Scientist: What surface does this binder cover? The target is an SGNH hydrolase-type esterase domain-containing protein from the Terrabacteria group, and the design is an 89-residue minibinder.

Target: MKKVLLLGDSIRMGYDEYVRDLLKDKCEVYYDDKDNGRFAAYTLWQANQLFRKHGKFDVVHWNNGYWDMNIEAPMTEAIHPIVEYIHFFKRIIGEIRNNGAAIIFATTTPVLSSGYSLDNTGTAVHIQFNNDWVVHYNETAKRVAAEESITVNDLYELMLQDKSYYKCEDGLHLTEEGYRLCAEQAAKLILEKL

Starting design: MAKDKLRASKNVKIDGEDKILTVEYDLKTNEASIFINGKKLEDSNYIFYYISPDRNRAFAIFETPSGESYVVHAYIKDGKLKMTVRKDF

Predicted complex (target, then binder):
């Protein structure tokens, strides 16, 4: 049976079960249900670990964006400024190609707020985001994807269609309907590559 | 502080207990170390470790014996080290 890998941040973690359910009679869907893909350098490491554990995949569907571009105080720059994002983006492509899998890159979905604060260690941490950054990183990612002949799953455009796809609190995470729609579009594109 | 090393500390809640977490950045090797209550974390406690190409930003994920994991972001500007600590999720 064909093997599919899902990589990505908390948005992938929100839709990954739906993708598995939609494809359960077509392919085996793999993902780490407990390990966030985070930023591109981490995803590169995670992909390598999963390739060693599970062998060859037929399709890899992946996203990186939020962790790469968001600014977390006291830092004044993203974890991956755009030049570093491009570097690791291309290295992930190379790692997937070395596995022999077809590649689908999913764009980063809109953010509807400017950030939020966390206080889960007794010290406040503020995470700043901006939809202009999402647009800029997505434009760059889509340009590289075109140069590399990689299929793009434009989840940004999909989620932009209706603000009701978003939970009210952080302006970043989706409702179950939002995740289900992301999964439907992902599953469709994955089937086309199988 | 020695010119070769920068330090930043915070009082943080780790595994439900108040601890002092210190990040130390070695300017000669461009390596970062984490100390909890003065005890250096061993290599086996790190899940992931990243230093940016410009050597000014560091990221680490470490795991405590309880199995909880924490994210440390560190940043150097104007010769000073700053950092944040939060739960990994």
């Amino acid at each position: 049976m064909k093997k599919v890998l899902l990589l990505g941040d908390s948005i992938r973690m929100g839709y990954d079960e739906y993708v598995r359910d939609l494809l359960k009679d077509k392919c085996e869907v793999y993902y780490d249900d407990k390990d966030n893909g985070r930023f591109a350098a981490y995803t590169l490491w995670q992909a390598n670990q999963l390739f060693r554990k599970h062998g060859k995949f037929d399709v890899v569907h992946w996203n990186n964006g939020y962790w790469d571009m968001n600014i977390e105080a006291p830092m004044t720059e993203a974890i991956h400024p755009i030049v570093e994002y491009i570097h690791f983006f291309k290295r992930i492509i190379g790692e997937i190609r070395n596995n022999g899998a077809a590649i689908i890159f999913a764009t980063t979905t809109p953010v509807l707020s400017s950030g939020y604060s966390l206080d889960n260690t007794g010290t406040a941490v503020h995470i700043q985001f901006n939809n202009d950054w999402v647009v800029h990183y997505n434009e760059t990612a889509k340009r590289v994807a075109a140069e590399e002949s990689i299929t793009v799953n434009d989840l940004y455009e999909l989620m932009l269609q209706d603000k009701s796809y978003y939970k009210c609190e952080d302006g970043l995470h989706l409702t179950e309907e939002g995740y289900r729609l992301c999964a439907e579009q992902a599953a469709k594109l994955i089937l086309e590559k199988l | 502080m020695a010119k070769d090393k920068l330090r930043a500390s915070k009082n943080v809640k780790i595994d439900g207990e108040d601890k002092i977490l210190t990040v130390e950045y070695d300017l000669k090797t461009n390596e970062a170390s984490i100390f909890i209550n003065g005890k250096k974390l061993e290599d086996s406690n790190y899940i992931f470790y990243y230093i940016s190409p410009d050597r000014n930003r560091a990221f680490a994920i470490f795991e405590t014996p309880s199995g909880e994991s924490y994210v440390v972001h560190a940043y150097i500007k104007d010769g000073k080290l700053k950092m944040t600590v939060r739960k990994d999720f």

Colleague: Its strands lie across an aromatic patch, including target F39, Y42, W45 and W67, and a loop carrying E72, M75, E77 and I79, near helical E84. All structures and binding outcomes here are computed, not measured. Each variant is compared with the baseline, the best design so far.

Scientist: Does K87L, on binder strand 7, reduce affinity for the target?

Colleague: No, predicted affinity seems steady. Both lysine and leucine rest against target N120 and hydrogen-bond to it through their backbone, which suggests the charge adds little. The baseline stays.

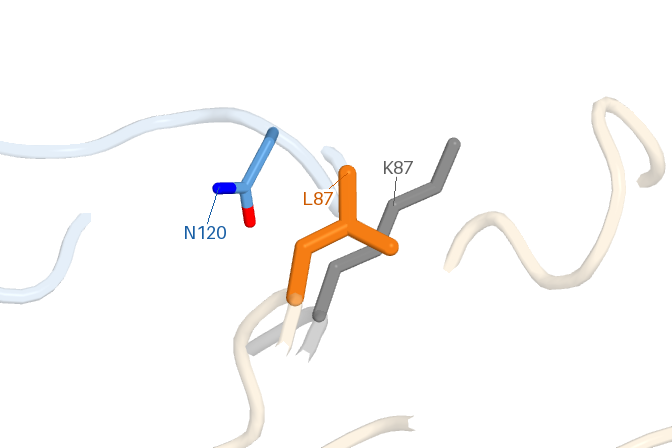
K87L beside target N120, with the old side chain gray, the new one orange and target residues blue. Only one of the repeated predictions is pictured each time, with dashes for its possible hydrogen bonds; the text follows the consensus of the predictions, so the two can differ.

Scientist: What's the likely effect of Y50H, R86K and D88R together?

Colleague: Likely a large loss in binding, so they are dropped. Binder Y50 lies against target F39, A41, H80 and F88 and hydrogen-bonds to E84, while R86 and D88 form salt bridges with target E72 and R38. The variant has no reliable pose to inspect. Facing target R38 with another positive charge could hurt, as could shrinking the tyrosine, but the edits can't be separated.

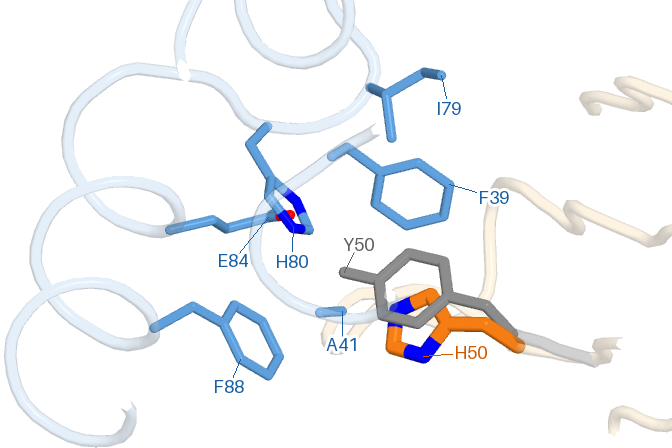
Y50H laid onto the earlier design's pose, with target F39, A41, H80, E84 and F88.

Scientist: Up, down, or flat: binding after F59L, on strand 5?

Colleague: Sharply up in the prediction, making this the new baseline. Phenylalanine touches target F39 and W67, whereas leucine keeps only F39. Binder Y50 picks up target I79, while binder H73 loses it and its hydrogen bond to E72. A smaller hydrophobic side chain may let the surfaces settle better, though the contacts don't explain so large a gain.

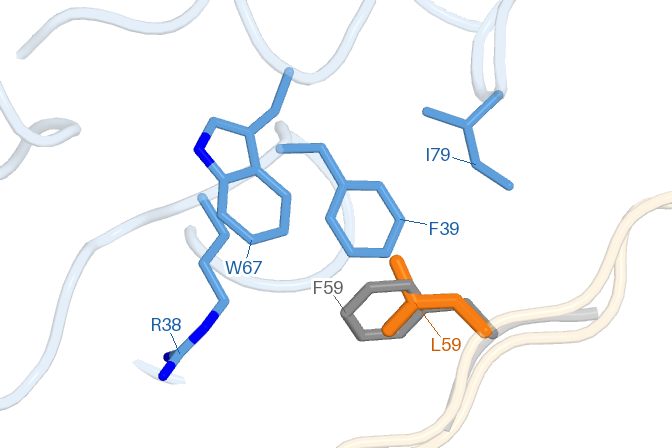
F59L with target R38, F39, W67 and I79.

Scientist: Does combining F48G, H73R and A74D reduce affinity?

Colleague: Yes, modelled affinity seems to decrease, and the baseline stands. On strand 4, binder F48 nestles among target F39, A41, Y42 and W45, but glycine only grazes Y42. Binder R73 gains a salt bridge with target E72 and a hydrogen bond to the E77 backbone, while position 74 hardly reaches the target either way. Lost aromatic packing plausibly outweighs the new bonds, though it isn't tested alone.

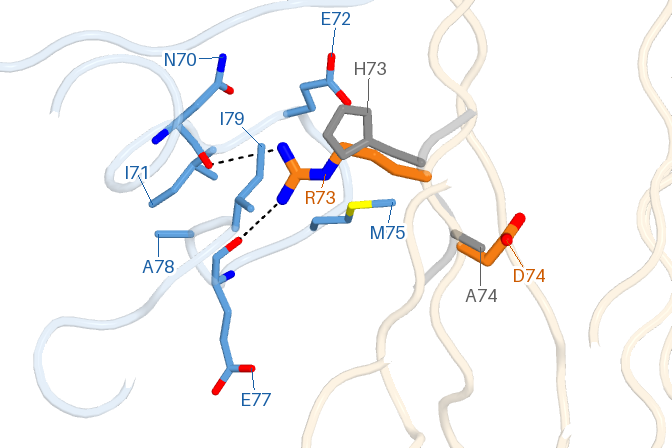
H73R and A74D near target E72, M75, E77 and I79.

Scientist: What should we expect from R55T, in a binder loop?

Colleague: Likely no real change in binding, so it isn't kept. The arginine has no consistent contact, and threonine just brushes target E84. Neighboring contacts shuffle, but this side chain apparently contributes little.

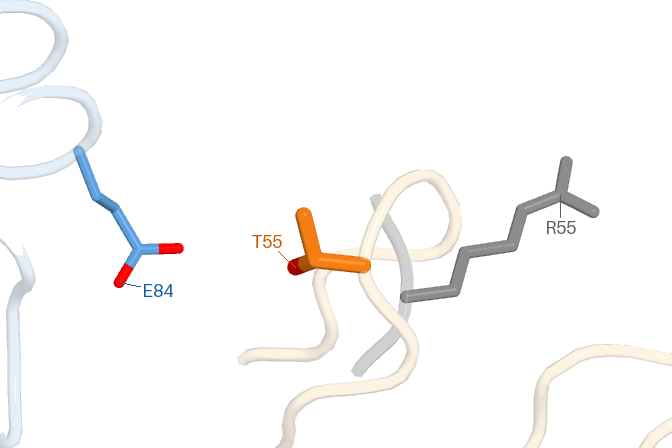
R55T near target E84, with the old binder laid onto the new pose.

Scientist: And binding after R57L, on strand 5: up, down, or flat?

Colleague: Flat, as predicted, and the baseline is unchanged. Binder R57 forms salt bridges with target E77 and E84 and a hydrogen bond to the I79 backbone. Leucine only leans on M75 and E77. However, binder R55 now pairs with target E77 and bonds to the A78 and I79 backbone, so a neighboring arginine appears to compensate.

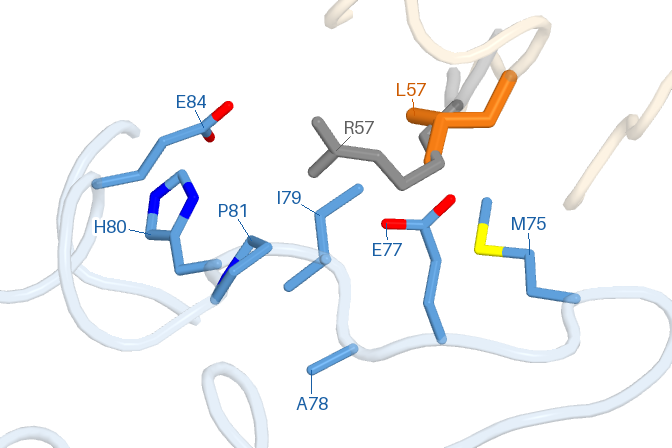
R57L with target M75, E77, I79, P81 and E84.

Scientist: Do Y70A, H73I and F89V together weaken binding?

Colleague: Yes, computed affinity seems to fall, so none carries forward. Alanine loses the tyrosine's contact with target T121. Isoleucine at binder 73 keeps target M75 and trades E72 for I79. The terminal valine still touches target L118, but the backbone hydrogen bond to N36 goes. Trimming two aromatic rings may cost useful surface, though no single edit can be blamed.

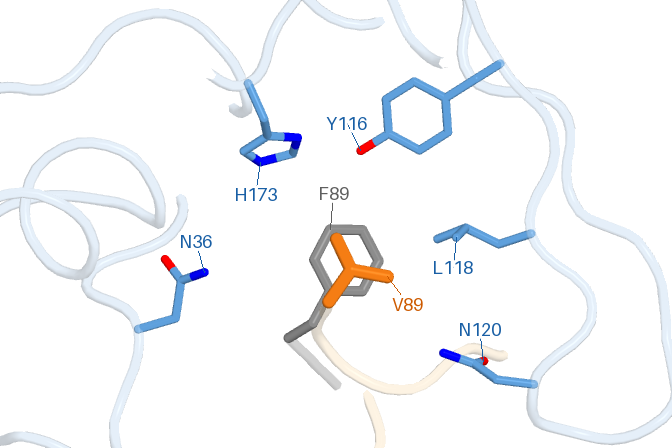
F89V with target N36, Y116, L118 and N120.

Scientist: What's the likely effect of Y75Q, T84M and R86K?

Colleague: Likely a gain in binding, and all three enter the baseline. On strand 6, glutamine covers less of the target loop than tyrosine but hydrogen-bonds to T76, including its backbone. On strand 7, threonine sits by target A73, P74 and V125, whereas methionine reaches E72, M75 and I79. Binder K86 preserves the salt bridge with target E72 and lies against W67. A flexible, nonpolar methionine should suit that loop's hydrophobic residues, but the credit belongs to the set.

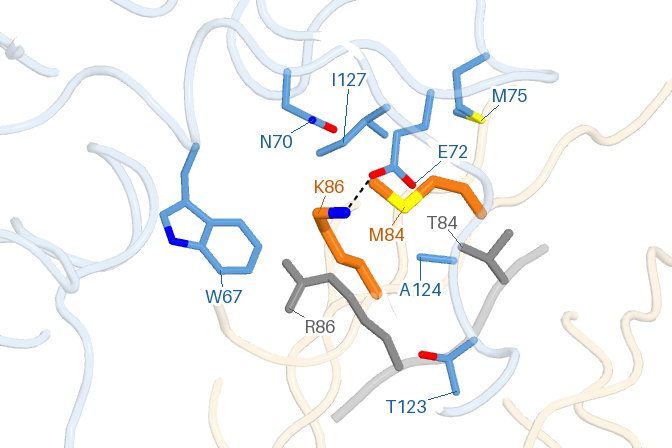
R86K and T84M with target W67, N70, E72 and M75.

Scientist: Which way does binding go after S52R, in a binder loop?

Colleague: Down in the model, so serine stays. It scarcely contacts target E84, while arginine forms a salt bridge there. Yet binder M84 loses target I79, and binder K82 loses its hydrogen bond to the P74 backbone. Binder R57 already pairs with target E84, so another bulky cation may disturb more than it adds.

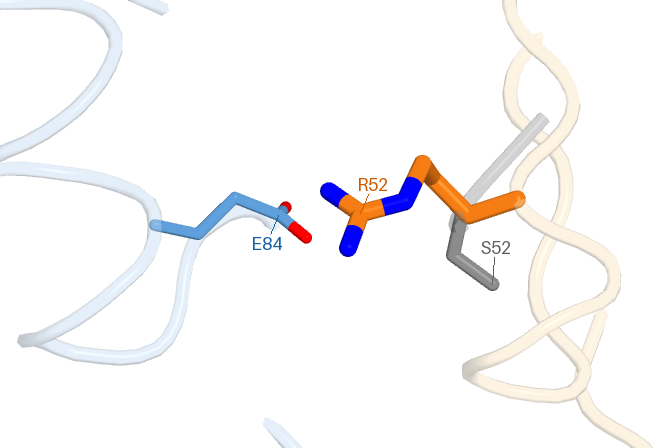
S52R beside target E84.

Scientist: Does S69N, on strand 6, reduce affinity?

Colleague: No, it is predicted to hold steady, and the baseline remains. Serine skims target R38, and asparagine skims D35 and R38. Neither engages firmly, which probably explains the tolerance.

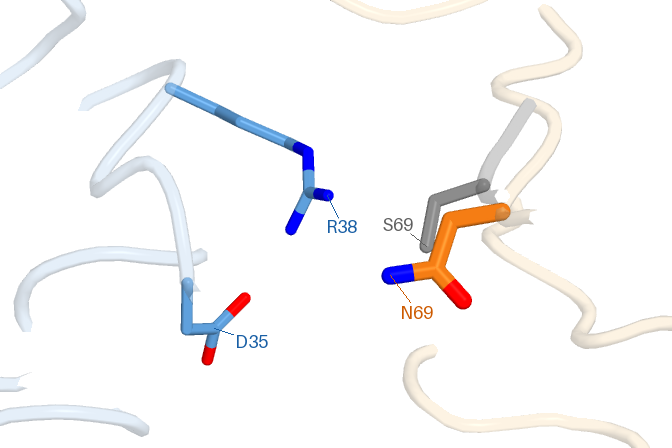
S69N near target D35 and R38.

Scientist: What's Q75E likely to do?

Colleague: It likely costs binding, so glutamine stays. Glutamate keeps the hydrogen bonds to target T76 and adds one to the E77 backbone. But it also puts a negative charge against that acidic residue, and binder M84 and K82 lose their hold on target I79 and P74. Repulsion is a reasonable inference.

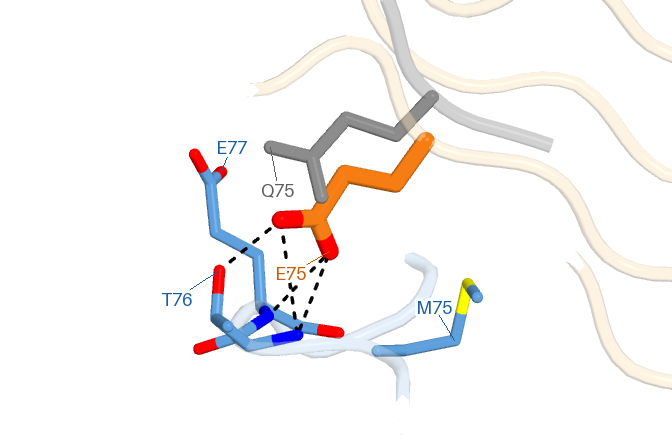
Q75E with target M75, T76 and E77.

Scientist: Up, down, or flat after I47V, H73L and Q75S?

Colleague: Far down in predicted binding, and all are discarded. Valine loses isoleucine's contact with target Y42. Leucine at binder 73 trades target I79 for E72, and serine gives up the T76 hydrogen bonds, hardly reaching target M75. Binder M84 also slips off target I79. Loosening both the aromatic patch and the loop may add up.

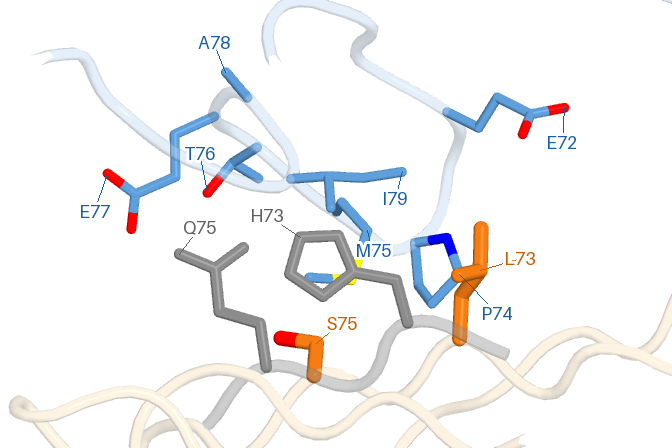
H73L and Q75S with target E72, M75, T76 and I79.

Scientist: Does Q75M lower affinity?

Colleague: No, modelled affinity seems unchanged, so glutamine is retained. Methionine gives up the hydrogen bonds to target T76 but lies against target M75 and E77. Those bonds therefore look replaceable, and a long, uncharged side chain may be enough.

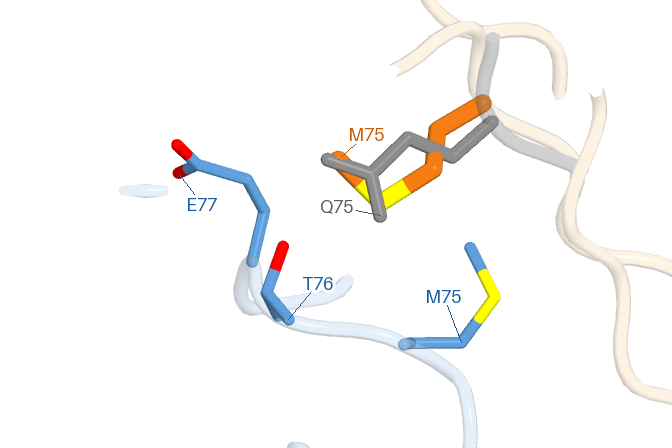
Q75M with target M75, T76 and E77.

Scientist: What's the likely effect of H73N, on strand 6?

Colleague: Likely no real change in binding, and histidine stays. It touches target M75 and I79, while asparagine keeps M75 and swaps I79 for a hydrogen bond to E72. That looks like an even exchange.

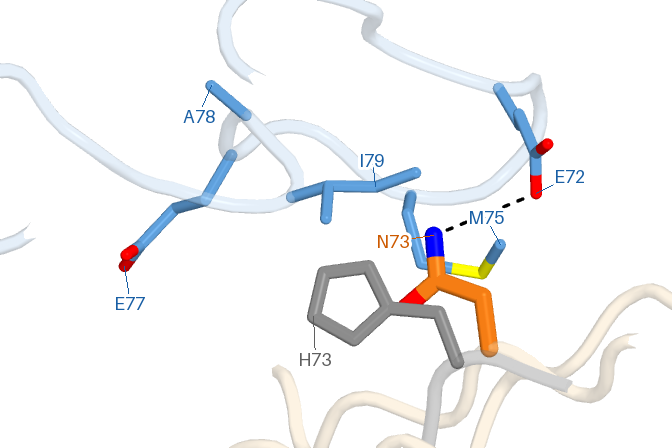
H73N with target E72, M75 and I79.

Scientist: And binding after R55T, V71F and K87L: up, down, or flat?

Colleague: Down, by prediction, leaving the baseline in place. Neither binder T55 nor L87 holds a contact. Valine at binder 71 touches target W67, and phenylalanine adds F39 and I79. Meanwhile binder K13 loses its backbone hydrogen bond to target T121, and binder M84 loses target I79. The other two edits are neutral on earlier baselines, so crowding by the ring is the suspect, though unproven.

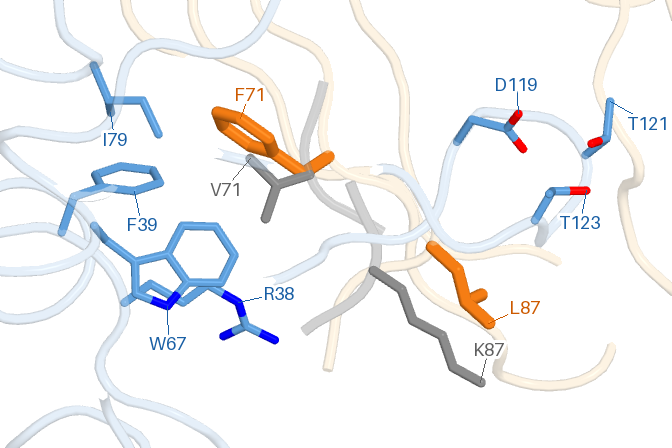
V71F and K87L with target F39, W67, I79 and T121.

Scientist: Which design comes out best overall?

Colleague: The one carrying F59L, Y75Q, T84M and R86K. It has a confidently modelled interface and is predicted to bind far better than the start.

Final design: MAKDKLRASKNVKIDGEDKILTVEYDLKTNEASIFINGKKLEDSNYIFYYISPDRNRALAIFETPSGESYVVHAQIKDGKLKMMVKKDF

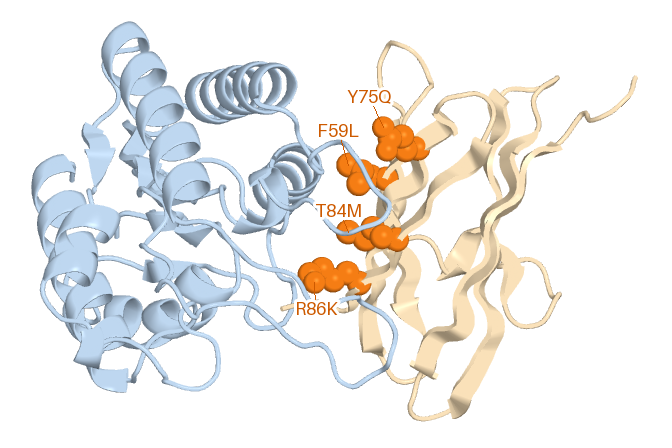
The final complex, with the target pale blue, the binder pale orange and side chains that differ from the start as orange spheres.

Scientist: So what does this target want from a binder?

Colleague: The predictions favor well-fitted hydrophobic cover for its aromatic patch, from binder I47, F48, L59, I61 and V71. Leucine over phenylalanine at 59 is the clearest single lesson. Against the target loop, they favor a long, uncharged side chain at binder 75 and methionine at 84, whose contact with target I79 disappears in every later variant that fares worse.

Around that packing, the favored design pairs binder Y50 and R57 with target E84, binder K86 with target E72, and binder D88 with target R38, although R57 looks replaceable with R55 nearby. The models argue against an acid at binder 75 or an arginine at 52 and, less certainly, against stripping the ring from 48 or adding one at 71. An extra salt bridge or hydrogen bond doesn't seem to pay when nearby packing suffers.